The surface of Brachyspira DhaG that this binder covers combines a largely hydrophobic helix face, the edge of a β-strand and the loops nearby. The 70-residue minibinder pairs its first strand with that edge and lays its first helix against the target's helix.

Target sequence: MELGLNDAFSMALEALKKAGSMHVDVCISIVNSHGEEIFFCKMDNALKISEKLAFKKAYSSISLKVPTSEIKKLIDESLYGLDTAMSGEIVMFGGGIPIFKDGKLLGAIGISGGAVEEDILIAKSALEVFNK

Starting binder: MYIEIHRPGLNLEKDEEEARELLRELGKIFYPGEPDEKVERFVDILMERIAALPPGGRVIYDAEEEDRKR

Computed backbone of the complex, before any changes:
């Protein structure tokens, strides 16, 4: 089982609705279990840097199988030096979250554009489509 | 607003009607307050481009660029 196109549309729709309600302009990236981007969306007023950061958050999250908010702790405890070894390809602040469907890890979503806490809330809102 | 859809991870959904419905809701966000005809054009364009995707391809929709077409 892999993420479907309708999964990506559903998650993006929820993320955009949440971002809109918070008045936050974001970029949204969704990657599959192989780290390949399957969907990207940019709101008109989202920051240019968020285009790349949304993907990097999704990629970091699926690569390490944890939310990006937890990656710094993981590095400090078990993977000392990983951030240097990856030459900045790993994001260590929140906004990237793994996607589970029926208990299976299928990919990750990355949200960038607001404060870190706002990005996390938007990502979590998008994942609620799998609790319906 | 700008959308990309990439084929390498693409799992074409069997429920095309659900896909259109979701794209319609996305289109309302892309074109807030616009006539239904404009949103339906968005949906039709994306569904057509998705159906035509080759392996390794991607669909791009950039609202500003698309609006310049008539």
């Amino acid at each position: 089982m892999e993420l479907g196109l309708n999964d990506a549309f559903s998650m993006a729709l929820e993320a955009l609705k949440k971002a809109g309600s918070m008045h936050v302009d974001v970029c949204i990236s969704i990657v599959n279990s192989h780290g390949e981007e399957i969907f990207f969306c940019k709101m008109d007023n989202a920051l240019k840097i968020s285009e790349k950061l949304a993907f990097k958050k999704a990629y970091s999250s699926i690569s390490l199988k944890v939310p990006t908010s937890e990656i710094k702790k993981l590095i400090d405890e078990s993977l000392y030096g990983l951030d240097t070894a990856m030459s900045g390809e790993i994001v260590m602040f929140g906004g990237g979250i793994p996607i589970f469907k029926d208990g299976k890890l299928l990919g990750a979503i990355g949200i960038s554009g607001g404060a870190v806490e706002e990005d996390i809330l938007i990502a979590k809102s998008a994942l609620e489509v799998f609790n319906k | 607003m700008y959308i990309e859809i990439h084929r390498p991870g693409l799992n074409l959904e069997k429920d095309e009607e659900e896909a259109r419905e979701l794209l319609r809701e996305l289109g309302k966000i892309f074109y807030p307050g616009e006539p239904d005809e404009k949103v339906e054009r968005f949906v039709d364009i994306l569904m057509e481009r998705i159906a035509a995707l080759p392996p390794g391809g991607r669909v791009i929709y950039d609202a500003e660029e698309e609006d310049r077409k008539r």

All structures and outcomes here are computed, and none is measured. Each variant is made from, and compared with, the baseline, meaning the best design so far.

## Variant 1

What does I5W+I29Y+I50L do to the starting design?

Prediction: It is severely damaging. In the baseline, binder I5 touches target L5, F9 and F39, while binder I29 and I50 meet target L16 and L5, respectively. The variant cannot be placed reliably, so crowding by the larger rings is only a guess.

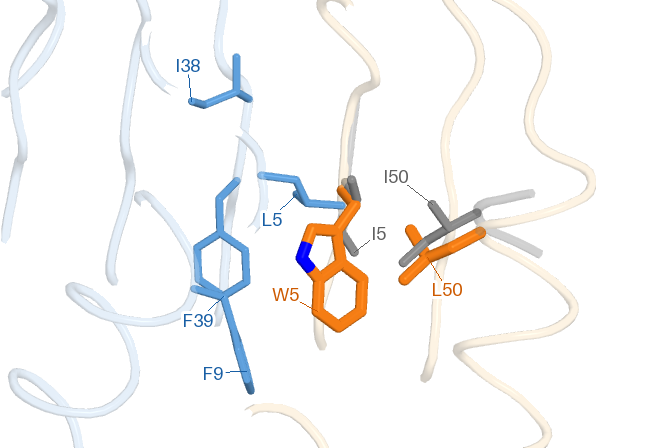
I5W+I50L near target L5, F9, I38 and F39, with old side chains gray, new ones orange and target residues blue. In every panel, a dashed line is a polar contact in that particular model; the text follows the consensus of the predictions, so the two can differ.

## Variant 2

How does E13T+E18Y+L26Y fare?

Prediction: It is tolerated, and the baseline stays. Binder T13 gains a hydrogen bond to target N6 as position 18 loses one. Binder Y26 reaches further, to target L16 and F39. Gains and losses may cancel.

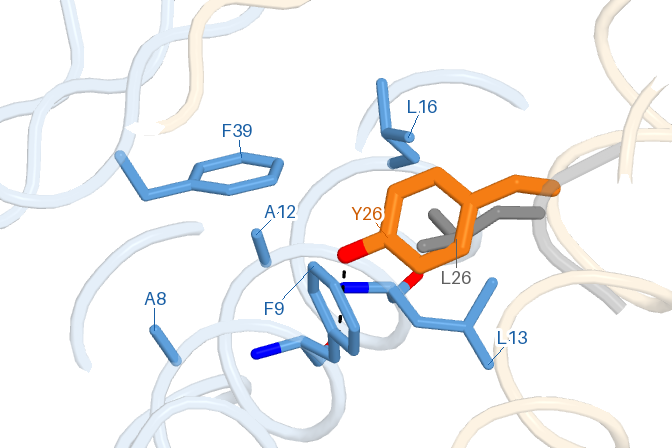
L26Y among target F9, A12, L13, L16 and F39.

## Variant 3

What follows from Y2R+L26F+F42M?

Prediction: Modelled affinity is about the same, and the edits are dropped. Binder R2 trades packing on target F40 for a salt bridge with E51. Binder F26 adds target L16 and F39, while binder position 42 still makes no lasting contact.

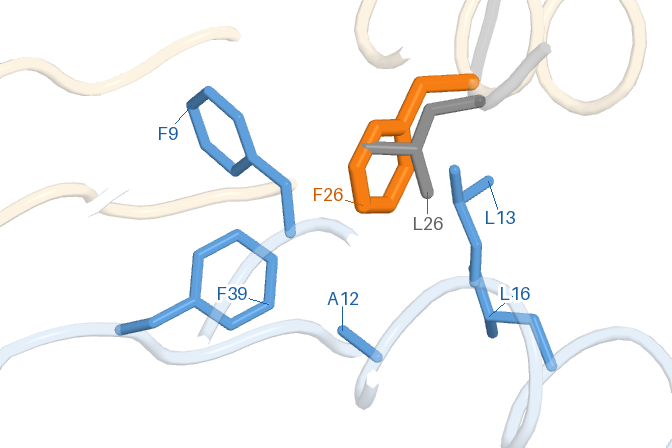
L26F beside target F9, L13, L16 and F39.

## Variant 4

Does shortening a loop side chain with L10V matter?

Prediction: The edit is tolerated but not kept. Valine loses the leucine's contact with target L5, suggesting that this contact contributes little here.

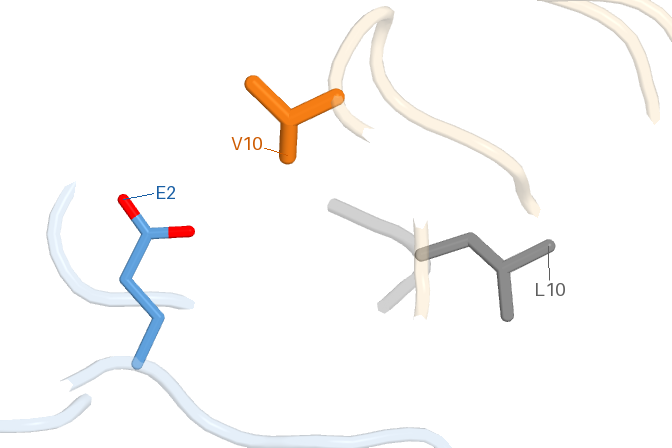
L10V near target E2, with the old binder overlaid on the new pose.

## Variant 5

What about I3M, in the pairing strand?

Prediction: The modelled interface improves, and this becomes the baseline. Both side chains rest on target F39, but flexible, unbranched methionine may let the binder settle better. Elsewhere, binder N11 gains a backbone hydrogen bond with target L3, and binder K14 and I50 reach target L5 and F9, respectively.

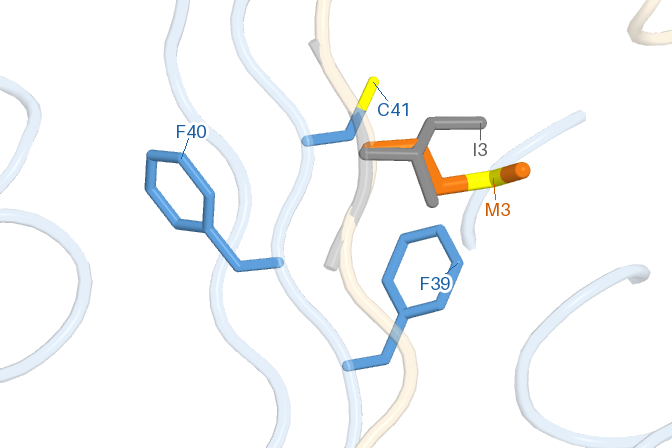
I3M beside target F39, F40 and C41.

## Variant 6

How does a ring at that position, M3F, compare?

Prediction: It gives a poorer predicted binder, so methionine stays. Phenylalanine keeps target F39 and adds C41, so the contacts alone do not explain the decline. A rigid ring may fit less comfortably.

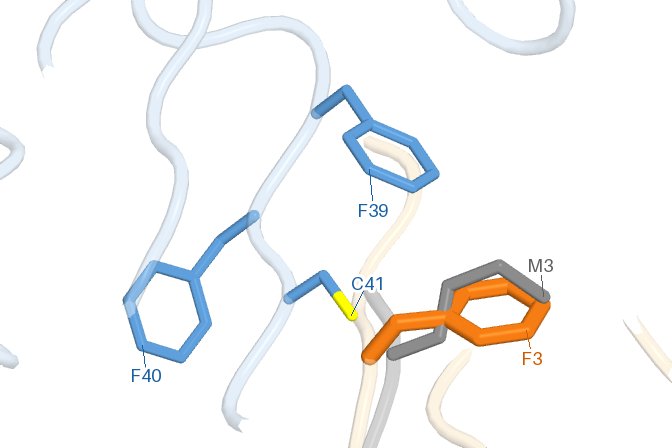
M3F beside target F39, F40 and C41.

## Variant 7

What happens with E18S, in the first helix?

Prediction: Expected affinity hardly moves, and the baseline stands. Serine gives up glutamate's hydrogen bond to target N6 and scarcely reaches it, so that bond appears dispensable.

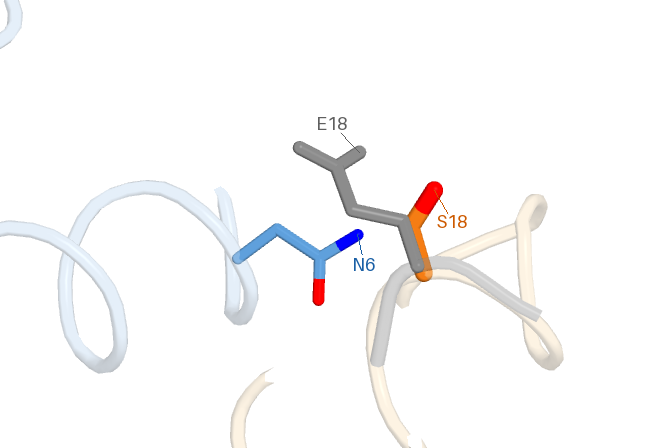
E18S next to target N6.

## Variant 8

What does a positive charge, H6K, do beside target E37?

Prediction: It is tolerated, without being adopted. Lysine forms a salt bridge with target E37 in place of histidine's hydrogen bond to that residue's backbone, perhaps an even exchange.

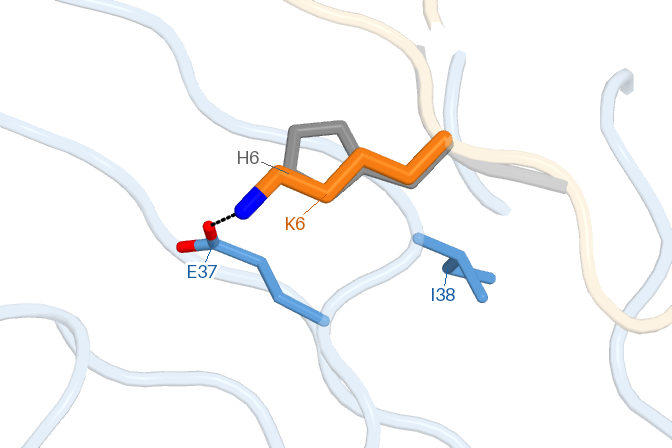
H6K beside target E37 and I38.

## Variant 9

And H6P, at the same position?

Prediction: This too is tolerated and set aside. Proline lacks an amide hydrogen and loses the backbone bond with target I38, as well as the bond to E37. Packing against both survives and may be enough.

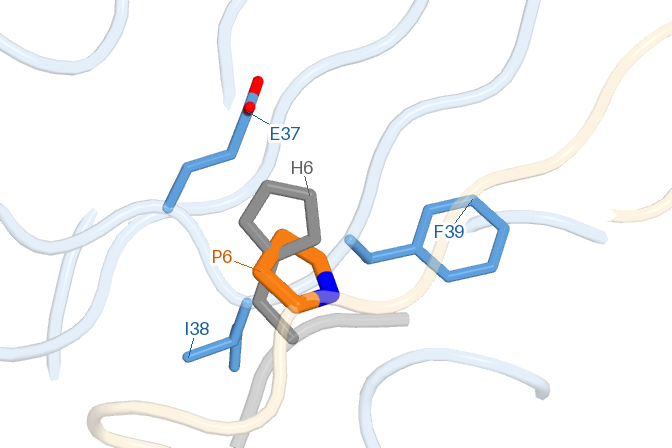
H6P beside target E37, I38 and F39.

## Variant 10

Where does P8L+N11Y+A19M lead?

Prediction: The modelled interface is about as good, leaving the baseline in place. Binder L8 lies against target E36 and I38, and binder M19 against target L5 and F9. Losing binder N11's backbone bonds to target L3 and L5 may offset that packing.

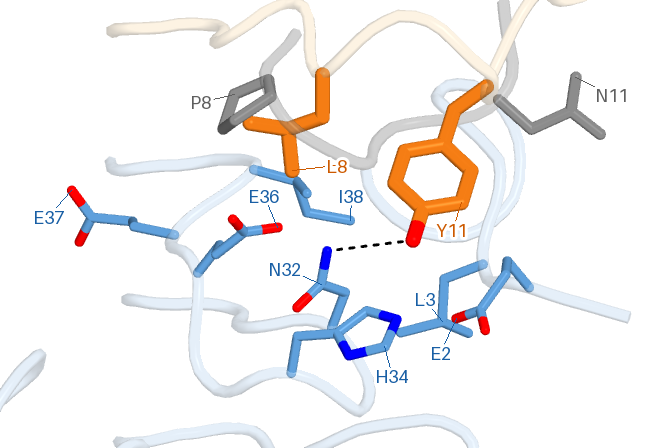
P8L+N11Y near target E2, L3, E36 and I38.

## Variant 11

Does M1H, at the binder's tip, make a difference?

Prediction: Computed affinity is lower, so methionine remains. Histidine retains target M43 and the backbone bond to D44 but loses L16, which probably prefers a long, nonpolar partner. Binder N11's backbone bonds to the target also disappear.

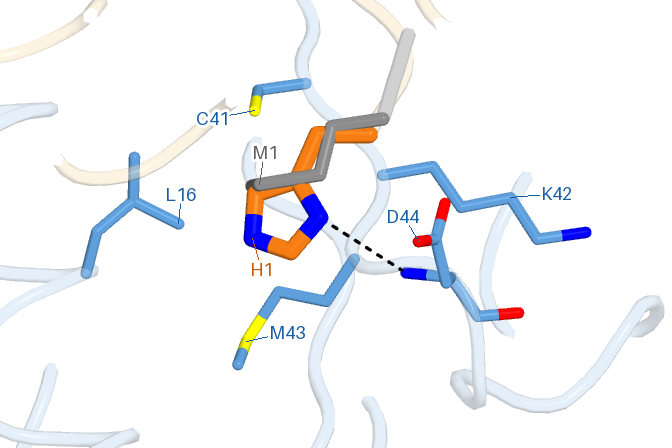
M1H near target L16, M43 and D44.

## Variant 12

What comes of removing a ring with Y2L?

Prediction: The edit is tolerated, though not carried forward. Leucine preserves both the packing on target F40 and the backbone pairing with K42, so the ring seems optional.

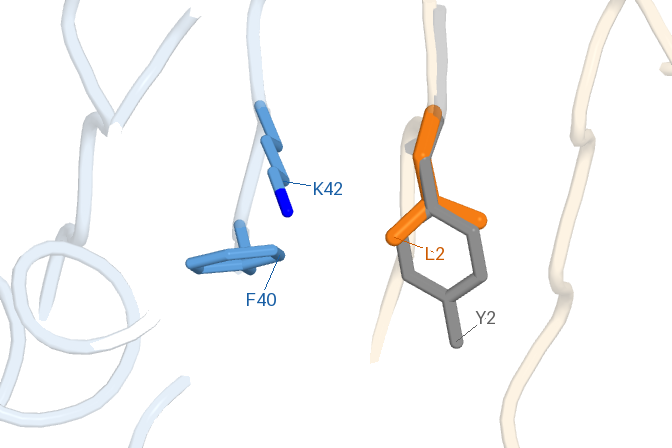
Y2L beside target F40 and K42.

## Variant 13

How does the strand respond to I5S?

Prediction: The modelled interface deteriorates sharply, and isoleucine stays. Small, polar serine loses hold of target L5, F9 and F39, and the binder shifts. Isoleucine probably anchors the strand in this hydrophobic cluster.

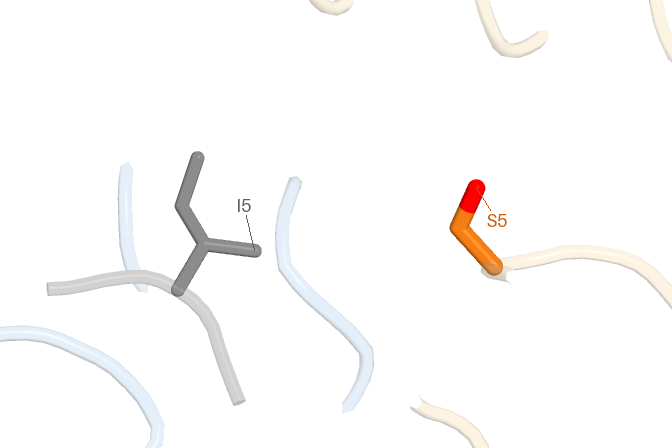
I5S, with the old binder overlaid on the new pose and no target residue close enough to draw.

## Variant 14

What does serine do in the helix, as L22S?

Prediction: It is expected to impair binding greatly and is rejected. Leucine spans target N6, F9 and S10, whereas serine reaches only F9, probably leaving the two helices poorly packed.

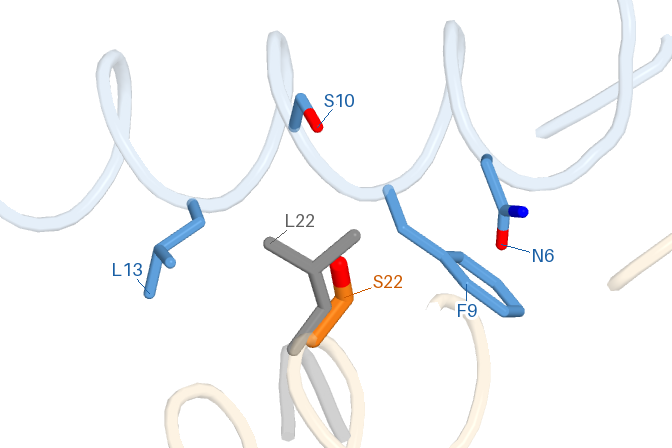
L22S facing target N6, F9, S10 and L13.

## Variant 15

What is the effect of M3R+L10Y+N11Y?

Prediction: This is a far poorer predicted binder, and the baseline holds. Binder R3 leaves target F39, binder Y10 exchanges target G4, L5 and I38 for E2, and position 11 loses its backbone bonds. A charge may suit position 3 badly, but no edit is isolated.

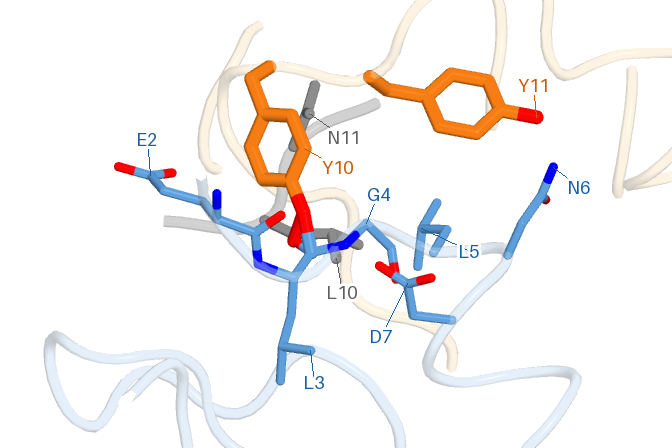
L10Y+N11Y near target E2 through D7, with the old binder overlaid on the new pose.

## Variant 16

How does L10M+L23Y+I50L turn out?

Prediction: It is strongly damaging and is discarded. Binder M10 keeps target I38 but loses G4 and L5. Positions 23 and 50 retain their partners, including target F9, though their new shapes may fit less well. The blame cannot be assigned.

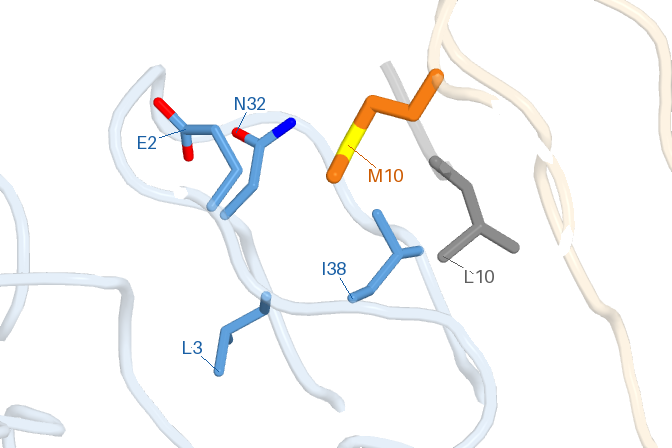
L10M near target E2, L3, N32 and I38, with the old binder overlaid on the new pose.

## Variant 17

What should we expect from E4I+P8T+A19R?

Prediction: The combination is advantageous and becomes the baseline. Binder I4 keeps its backbone bond with target F40, adds packing on it and removes a negative charge near target E37. Binder T8 hydrogen-bonds to target N32, while binder R19 bonds to target N6 and leans on F9. Any of these may help, although variants 8 and 9 also relieve that charge pairing without a gain.

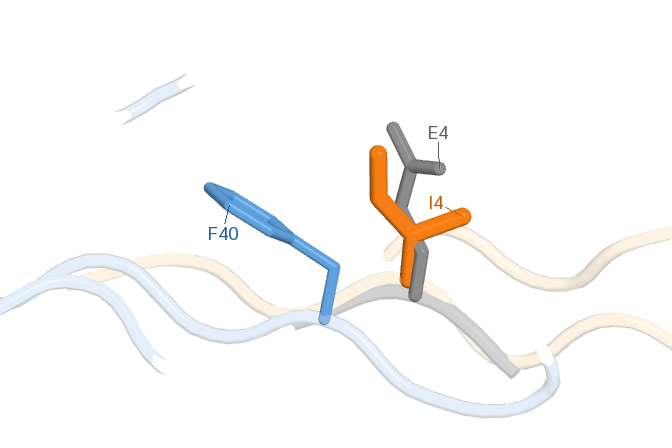
E4I against target F40.

## Variant 18

Does shortening an acidic side chain with E13D change anything?

Prediction: Modelled affinity is higher, and the edit joins the baseline. Aspartate keeps the hydrogen bonds to the backbone of target L5 and N6 and adds one to the N6 side chain. It also no longer sits close to target D7, plausibly easing repulsion.

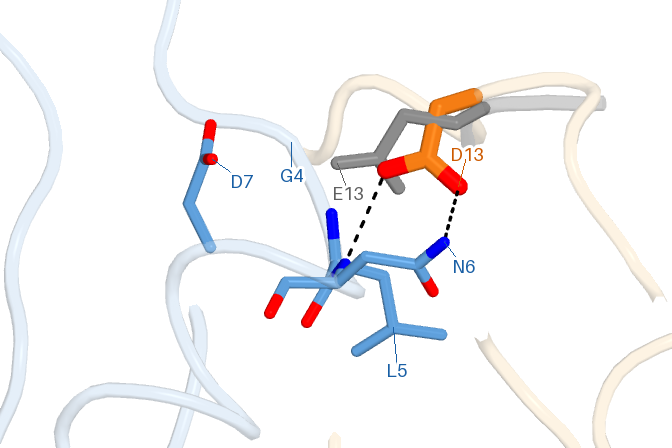
E13D beside target G4, L5, N6 and D7.

## Variant 19

What does I4Y+R19T+L26F bring?

Prediction: The modelled interface deteriorates greatly, so the edits are not kept. Binder Y4 bonds to target E37 as binder H6 loses it, and binder G9 loses its bond to target N32. Binder T19 keeps target N6 and F9 but drops L5, while binder F26 adds target A12, L16 and F39. L26F is tolerated within variant 3, and the cause here remains unresolved.

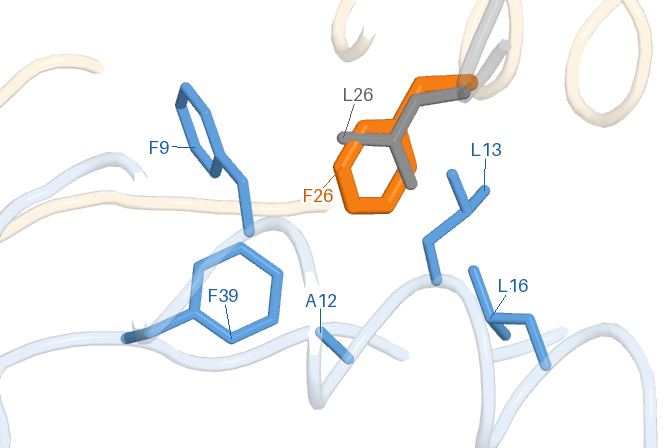
L26F among target F9, A12, L13, L16 and F39.

## What the target wants

The best design carries I3M+E4I+P8T+E13D+A19R. It is a far better predicted binder than the start, with a confidently modelled interface.

Final binder: MYMIIHRTGLNLDKDEEERRELLRELGKIFYPGEPDEKVERFVDILMERIAALPPGGRVIYDAEEEDRKR

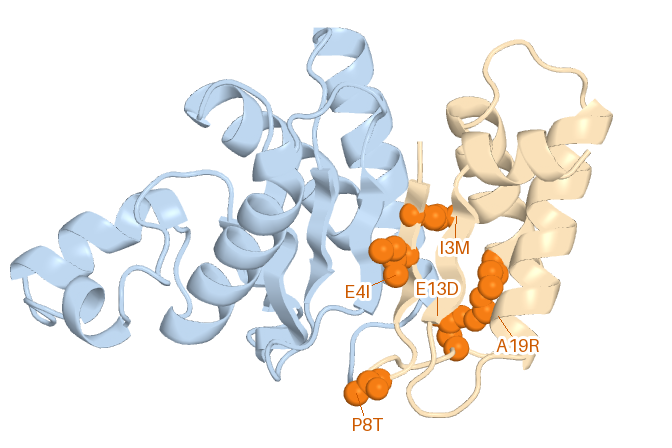
The final complex, with the target pale blue, the binder pale orange and side chains that differ from the start as orange spheres.

The predictions favor a binder strand paired with the backbone of target I38, F40 and K42, together with hydrophobic cover for target L5 and F9. Binder I5 and L22 appear to be the main anchors among those tested. Methionine is preferred at position 1, near target L16 and M43, and at position 3, against target F39.

At the polar rim, they favor a short aspartate at binder position 13, bonded to target N6 and clear of D7. Binder I4, T8 and R19 are supported only as a group, while positions 2, 6 and 18 allow some variety.

The predictions argue against serine at either anchor and against the rings tried at positions 1 and 3. Extra bulk is no dependable gain either: rings at binder position 26 touch more of the target, yet no variant carrying one is a better predicted binder.